The binder covers a surface of the Enterococcus RelE/StbE family addiction module toxin that is formed by an N-terminal strand and the two helices after it. Hydrophobic side chains from both helices make up the middle of this patch, and charged residues line its edges.

Target sequence: MLNYRTTKRFDKDVKKLIKQGKPLEKLQTAMDLLINEEELGQEYKLHPLEPKNQIPKRWDMHIGGQSSDWVVIFYYEFEKNTIIFERTGSHSELFK

Starting design, a 66-residue minibinder: QEPLIKPPQMFPFMVQYLKKFPSNDEAALALETFVELRDELIKAGITEISPSEIVKRFEKMYKAKQ

Modelled complex:
């Protein structure tokens, strides 16, 4: 089981999602899988975020189902056994 | 005897508690209040806190915003 933190930007992103009526249960389920180091189903489409050589290395996880644009961006601090949740929201908004 | 929570790790508790708020605007204000409480606890050097004490402090802070 990892320790975890959220960034201030992630907290603001979640506030926006709440105002949009997004189902936070889906977000919490995805975070719990990562925190507990459980197997992710293929629907999460977990992959390294581009550019793959950034420091720290960022990961992109799709939540909300097969056609969902909703993602979670996170990275690890392995020396502290910690996962850091950095951003969440519409992929098109986060990267454009 | 309730399990203690580390303030940086309050997010799962926040998400579960937010279910009590039926409107999106109230839930958003509640999240903001929890974030402020978390930050105050960290600044105060509090390393562990009970869920009951979180709720007590949250309700005081949230009521003050009404």
């Amino acid at each position: 089981m990892l320790n975890y933190r959220t960034t201030k930007r992630f907290d603001k992103d979640v506030k926006k999602l709440i105002k949009q009526g997004k189902p936070l249960e889906k977000l919490q389920t995805a975070m719990d899988l990562l925190i507990n180091e459980e197997e992710l189903g293929q629907e999460y489409k977990l992959h390294p975020l581009e550019p793959k050589n950034q420091i720290p290395k960022r990961w992109d996880m799709h939540i909300g189902g097969q056609s969902s644009d909703w993602v979670v961006i996170f990275y690890y601090e392995f020396e502290k056994n910690t996962i850091i949740f950095e951003r969440t929201g519409s992929h098109s908004e986060l990267f454009k | 005897q309730e399990p203690l929570i580390k303030p940086p790790q309050m997010f799962p508790f926040m998400v579960q508690y937010l279910k009590k708020f039926p409107s999106n605007d109230e839930a958003a204000l509640a999240l903001e209040t929890f974030v402020e409480l978390r930050d105050e606890l960290i600044k105060a050097g509090i390393t562990e806190i009970s869920p009951s004490e979180i709720v007590k402090r949250f309700e005081k802070m949230y009521k003050a915003k009404q």

A binder loop lies against Asn3 and Tyr4 of the target strand. The binder's first helix covers target residues including Phe10, Leu24 and Leu27, while its second follows the target helix from Asp11 to Lys19. All structures here are models, and the effects on binding are computed estimates that no experiment has tested. Each candidate is made from the best design so far, called the parent sequence, and compared with it.

## Candidate 1: Glu32Arg

Glu32Arg, in the binder's second helix, sharply decreases predicted affinity. The glutamate forms a salt bridge with target Lys15, whereas the arginine variant has no reliably modeled binding position. Replacing an attractive pair with two positive charges is the likely cause.

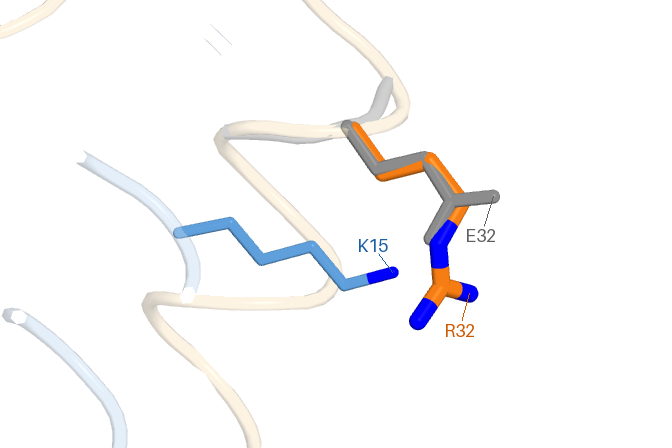
Glu32Arg beside target Lys15, with the old side chain in gray, the new one in orange and the target residue in blue. These views use one predicted model apiece and draw its polar contacts as dashes; the description keeps to bonds found in a majority of the models.

## Candidate 2: Ala28Glu

With Ala28Glu, the design scores far below the parent sequence. This second-helix alanine rests against target Lys15 and Lys19. An acid might seem a good partner for them, but the complex becomes uncertain, suggesting that there is too little room for it.

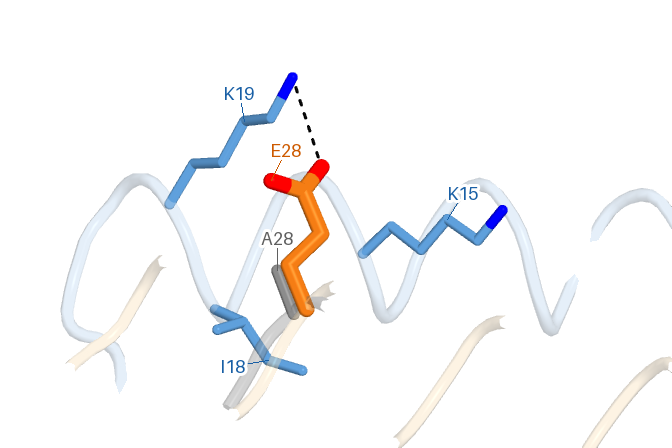
Ala28Glu with target Lys15, Ile18 and Lys19.

## Candidate 3: Ala28Phe

Ala28Phe underperforms by a wide margin in silico. An aromatic ring replaces the methyl group against the target lysines, and no dependable binding mode emerges. Since acidic and hydrophobic replacements both fare badly, size is probably the shared problem.

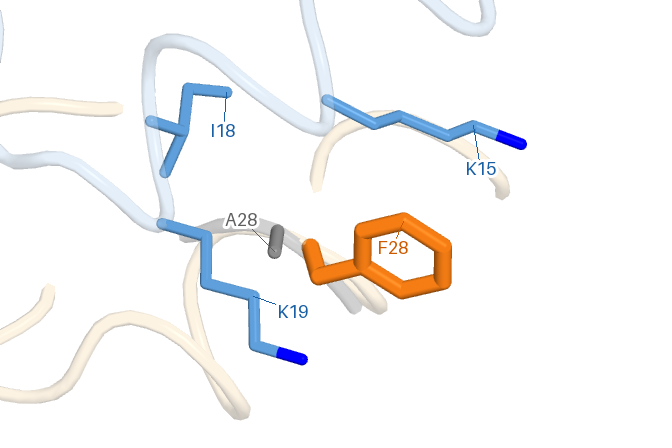
Ala28Phe facing target Lys15, Ile18 and Lys19.

## Candidate 4: Pro3Lys

Predicted affinity increases with Pro3Lys, which is carried forward into the parent sequence. The position lies in the binder's N-terminal loop, where neither proline nor lysine keeps a steady hold on the target. The contacts do not explain the gain.

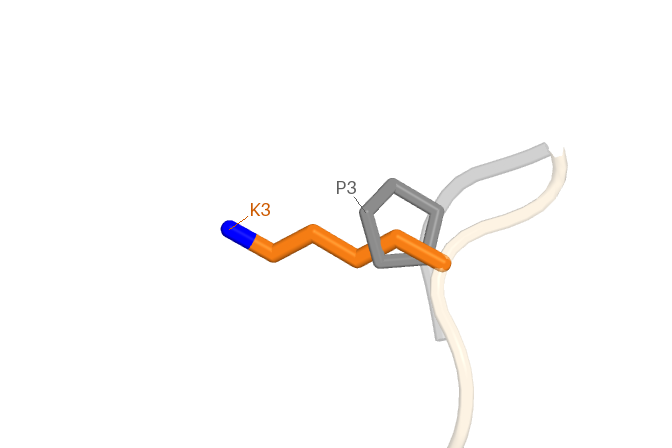
Pro3Lys, with no target residue near enough to draw.

## Candidate 5: Pro7Val

Pro7Val, further along the same loop, scores below the parent sequence. Neither residue consistently touches the target. Proline's rigid ring may help shape the loop as it approaches the target strand, but the contacts offer no direct explanation.

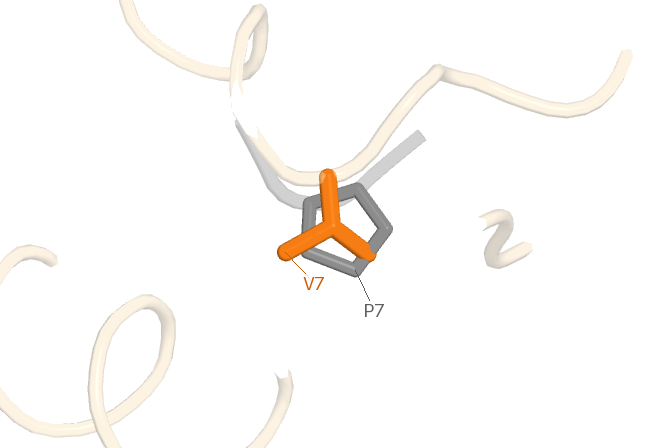
Pro7Val, with no target residue within drawing distance.

## Candidate 6: Phe11Val

Predicted affinity is much lower with Phe11Val. From the binder's first helix, the phenylalanine reaches target Phe10, Val14, Leu27, Gln28 and Met31, spanning both target helices. The valine variant cannot be placed with confidence. Although hydrophobic, valine is probably too short to fill this space.

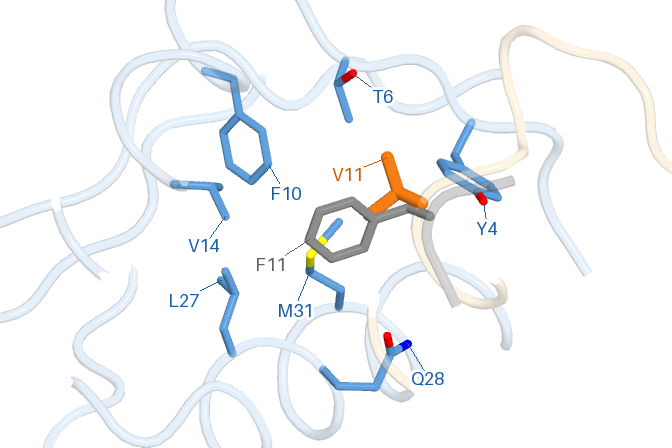
Phe11Val among target Tyr4, Thr6, Phe10, Val14, Leu27, Gln28 and Met31.

## Candidate 7: Phe11Ser

Phe11Ser also falls far below the parent sequence in predicted affinity. A small polar group replaces the ring on the target's hydrophobic patch, and the bound arrangement is again unresolved. Together, serine and valine suggest that this site needs substantial nonpolar bulk.

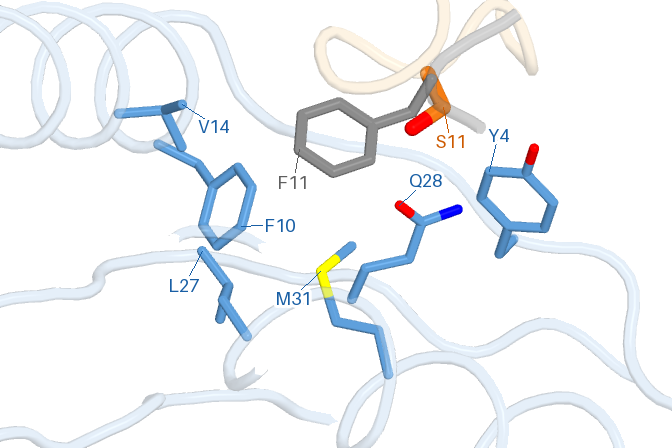
Phe11Ser among target Tyr4, Phe10, Val14, Leu27, Gln28 and Met31.

## Candidate 8: Glu32Tyr

Glu32Tyr brings a large decrease in predicted affinity. Tyrosine cannot replace the salt bridge to target Lys15, and no convincing complex forms in the model. Because this side chain is neutral, repulsion alone cannot account for both results at position 32. Loss of the negative charge fits both.

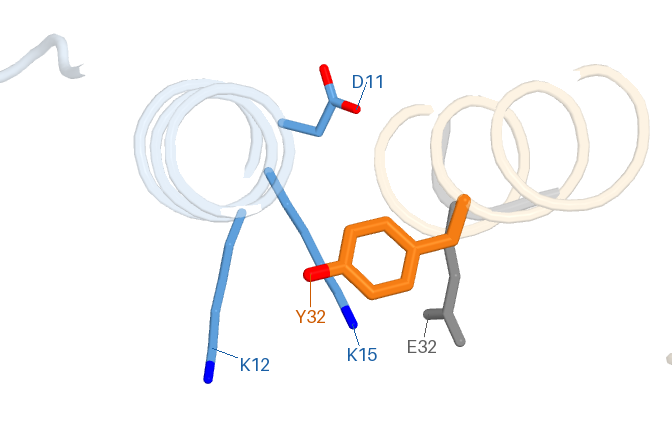
Glu32Tyr near target Asp11, Lys12 and Lys15.

## Candidate 9: Leu18Glu

In silico, Leu18Glu strongly underperforms the parent sequence. This first-helix leucine only grazes target Ile18 and Leu24, yet glutamate leaves the binder's placement in doubt. Such light contact hardly explains the size of the loss. A charge may be costly beside these nonpolar residues, or leucine may support the binder's own fold.

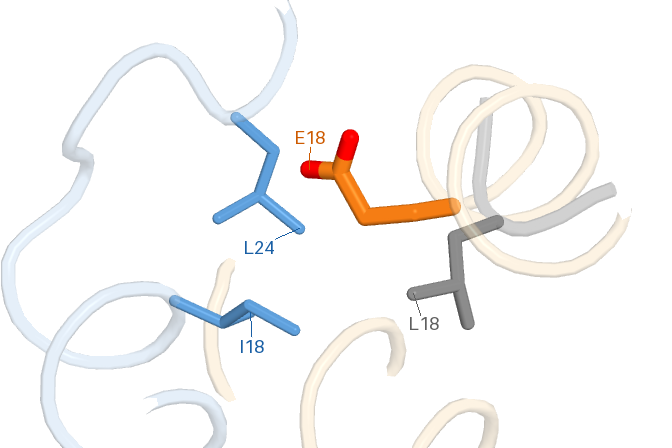
Leu18Glu next to target Ile18 and Leu24.

## Candidate 10: Pro12Ala

Pro12Ala scores far above the parent sequence and is kept alongside Pro3Lys. The proline, early in the first helix, lies against target Tyr4 and Gln28. Alanine instead makes a backbone hydrogen bond to Tyr4. Proline has no amide hydrogen to donate, so supplying one plausibly improves the pairing with the target strand.

Other new contacts may contribute: binder Gln9 gains a hydrogen bond to the Tyr4 backbone, while binder Asn24 and Glu32 settle against target Ile18 and Lys15, respectively.

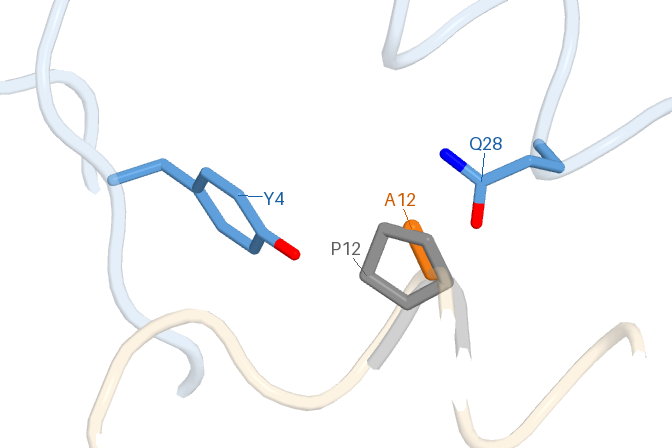
Pro12Ala with target Tyr4 and Gln28.

## Candidate 11: Val35His

With Val35His, predicted affinity decreases steeply. The valine, in the second helix, sits against target Asp11, while the histidine variant has no well-defined binding position. The larger ring may crowd a spot where binder Arg38 also reaches Asp11.

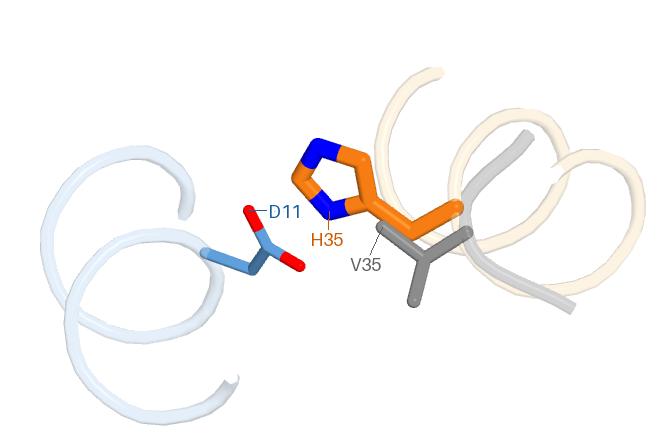
Val35His beside target Asp11.

## Candidate 12: Val15Gln

The Val15Gln candidate has far lower predicted affinity than the parent sequence. Valine in the first helix contacts target Leu24, whereas glutamine leans on target Gln28. The polar side chain apparently gives up a hydrophobic contact that its new partner cannot make up for.

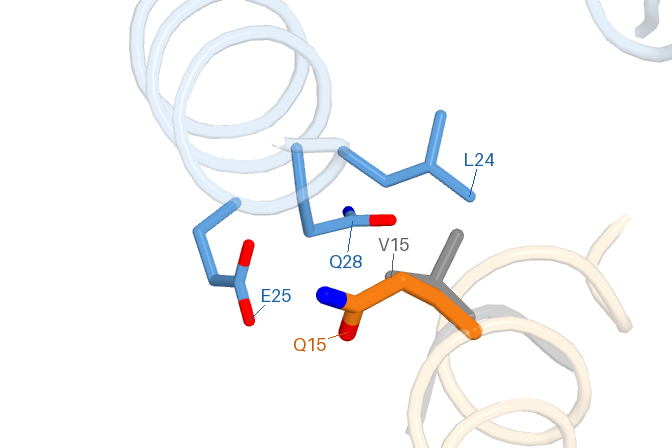
Val15Gln with target Leu24, Glu25 and Gln28.

## Candidate 13: Glu32Arg

Glu32Arg, now in a background carrying Pro3Lys + Pro12Ala, again scores far below the parent sequence. Here the glutamate both rests against target Lys15 and pairs with its charge, and arginine leaves no trustworthy model of the complex. The added bonds at the target strand do not appear to make this pairing dispensable.

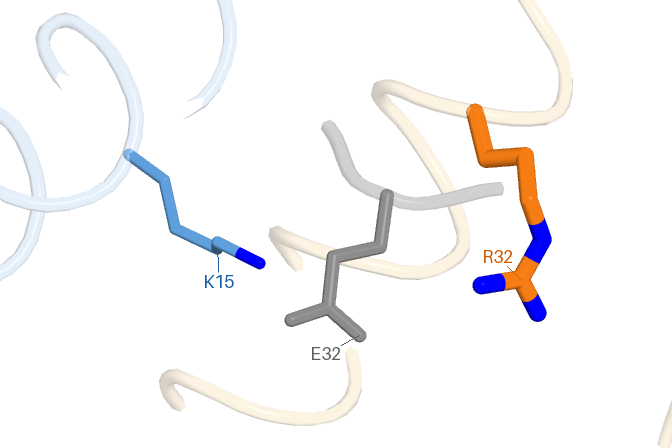
Glu32Arg facing target Lys15.

## Candidate 14: Lys19Ile

Lys19Ile, in the binder's first helix, greatly decreases predicted affinity. The lysine lies along target Glu25 and forms a salt bridge with it. Isoleucine still touches Glu25 but has no charge to offer, which suggests that packing alone is insufficient. Binder Ala28 also loses contact with target Lys15.

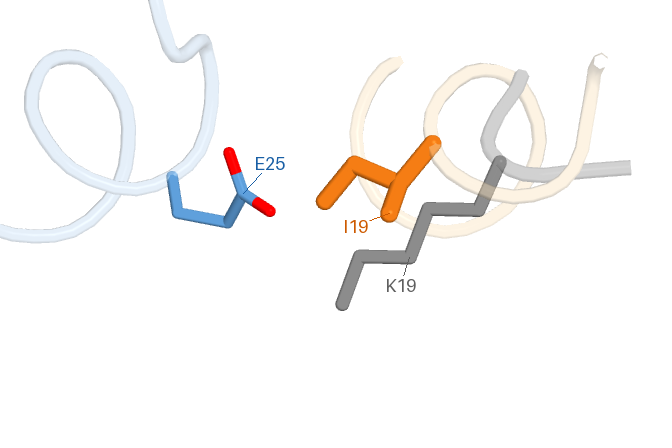
Lys19Ile beside target Glu25.

## Candidate 15: Phe34Leu

Phe34Leu outperforms the parent sequence in silico and is carried forward. Neither side chain at this second-helix position has a lasting contact with the target. A change in the binder's internal packing is possible, but the interface contacts leave the result unexplained.

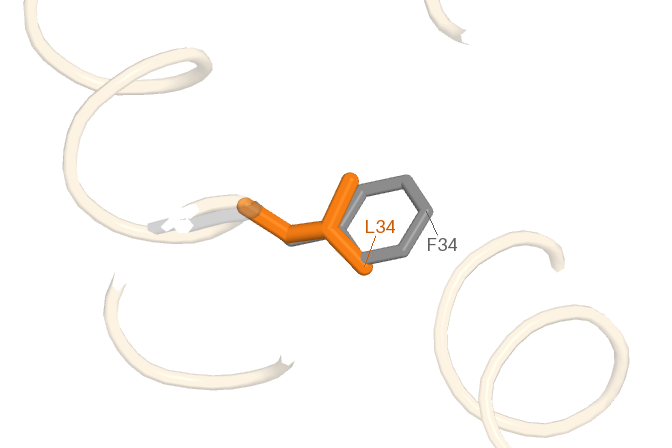
Phe34Leu, with no target residue close enough to show.

## Candidate 16: Pro8Trp

Predicted affinity is lower with Pro8Trp. The loop proline only brushes target Tyr4 and Arg5, while tryptophan packs against Arg5. Binder Val15 also gains contact with target Gln28, and binder Asp39 forms a salt bridge with target Lys8. However, hydrogen bonds are lost from binder Gln9 to the target Tyr4 backbone and from binder Gln16 to target Glu25. These losses, perhaps with a looser loop, seem to outweigh the additions.

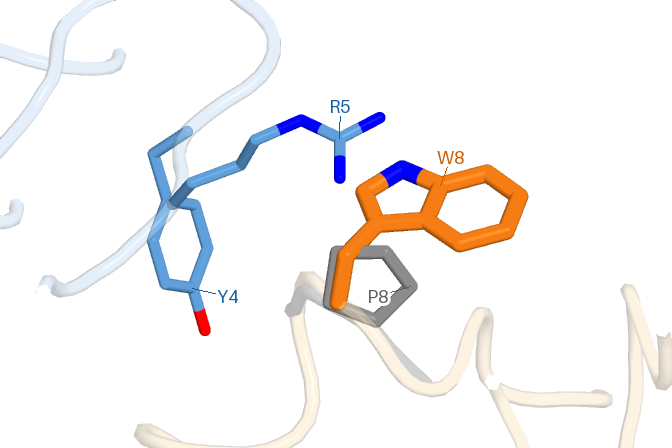
Pro8Trp alongside target Tyr4 and Arg5.

## Candidate 17: Arg38Ser

Arg38Ser scores far below the parent sequence. From the second helix, arginine makes a hydrogen bond to target Thr6 and a salt bridge with target Asp11. Serine keeps neither, presumably because it is short and uncharged. The effect spreads: binder Phe11 trades contact with target Thr6 for Gln28, and binder Ala12 loses its backbone bond to target Tyr4.

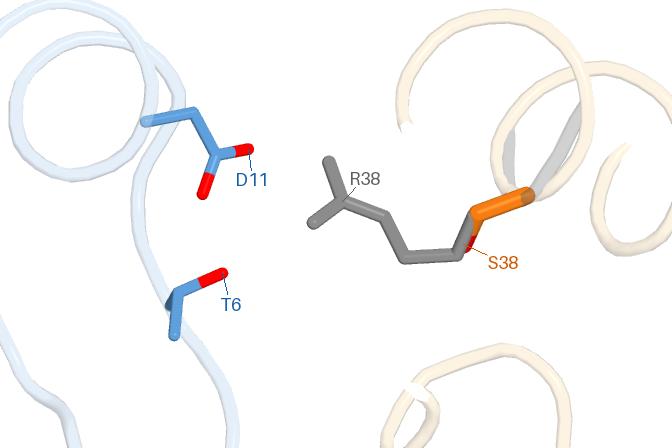
Arg38Ser with target Thr6 and Asp11.

## Candidate 18: Gln9Arg

A large decrease in predicted affinity follows Gln9Arg. The loop glutamine packs against target Tyr4 and hydrogen-bonds to it through both backbone and side chain. Arginine keeps the packing and the backbone bond, but its side chain reaches to target Met1 and the backbone of target Leu2.

Although binder Val15 gains contact with target Glu25, binder Phe11 loses target Thr6 and Phe10, and binder Ala12 loses its bond to Tyr4. The longer side chain may pull the binder away from its better seating.

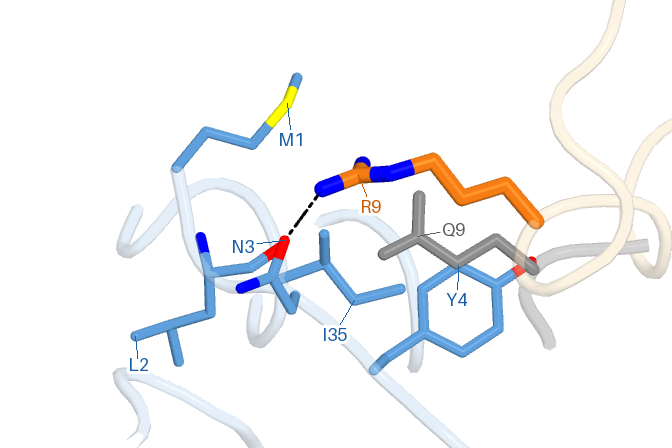
Gln9Arg with target Met1, Leu2, Asn3, Tyr4 and Ile35.

## The final design

The best design overall is candidate 15, which carries Pro3Lys + Pro12Ala + Phe34Leu. Its predicted affinity is far higher than that of the starting design, and its interface is modeled with confidence.

Final sequence: QEKLIKPPQMFAFMVQYLKKFPSNDEAALALETLVELRDELIKAGITEISPSEIVKRFEKMYKAKQ

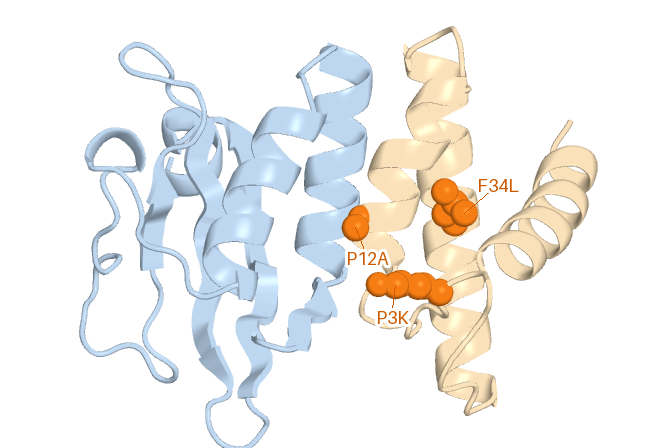
The final complex, with the target in pale blue, the binder in pale orange and the side chains of Pro3Lys + Pro12Ala + Phe34Leu as orange spheres.

## What this target wants from a binder

At the target strand, the predictions favor hydrogen bonding around Tyr4, supplied by binder Gln9 and the backbones of Phe11 and Ala12. Alanine suits position 12 much better than proline. In the hydrophobic middle, they favor a large nonpolar side chain at position 11 and a compact one at 15, against target Leu24. Binder Leu31 also covers target Val14 and Ile18, though no candidate varies it.

Around the edges, the models favor complementary charges: binder Lys19 with target Glu25, binder Glu32 with target Lys15, and binder Arg38 with target Asp11. Where the second helix meets the target, they prefer the small Ala28 and Val35. Away from the interface, Lys3 and Leu34 are favored for reasons the contacts do not reveal.

The predictions argue against removing those charge pairs, shrinking Phe11, enlarging positions 28 or 35, or putting polar side chains at 15 or 18. They also favor keeping Pro7, Pro8 and Gln9, and show that extra contacts near the strand can come at the expense of the hydrogen bonds to target Tyr4.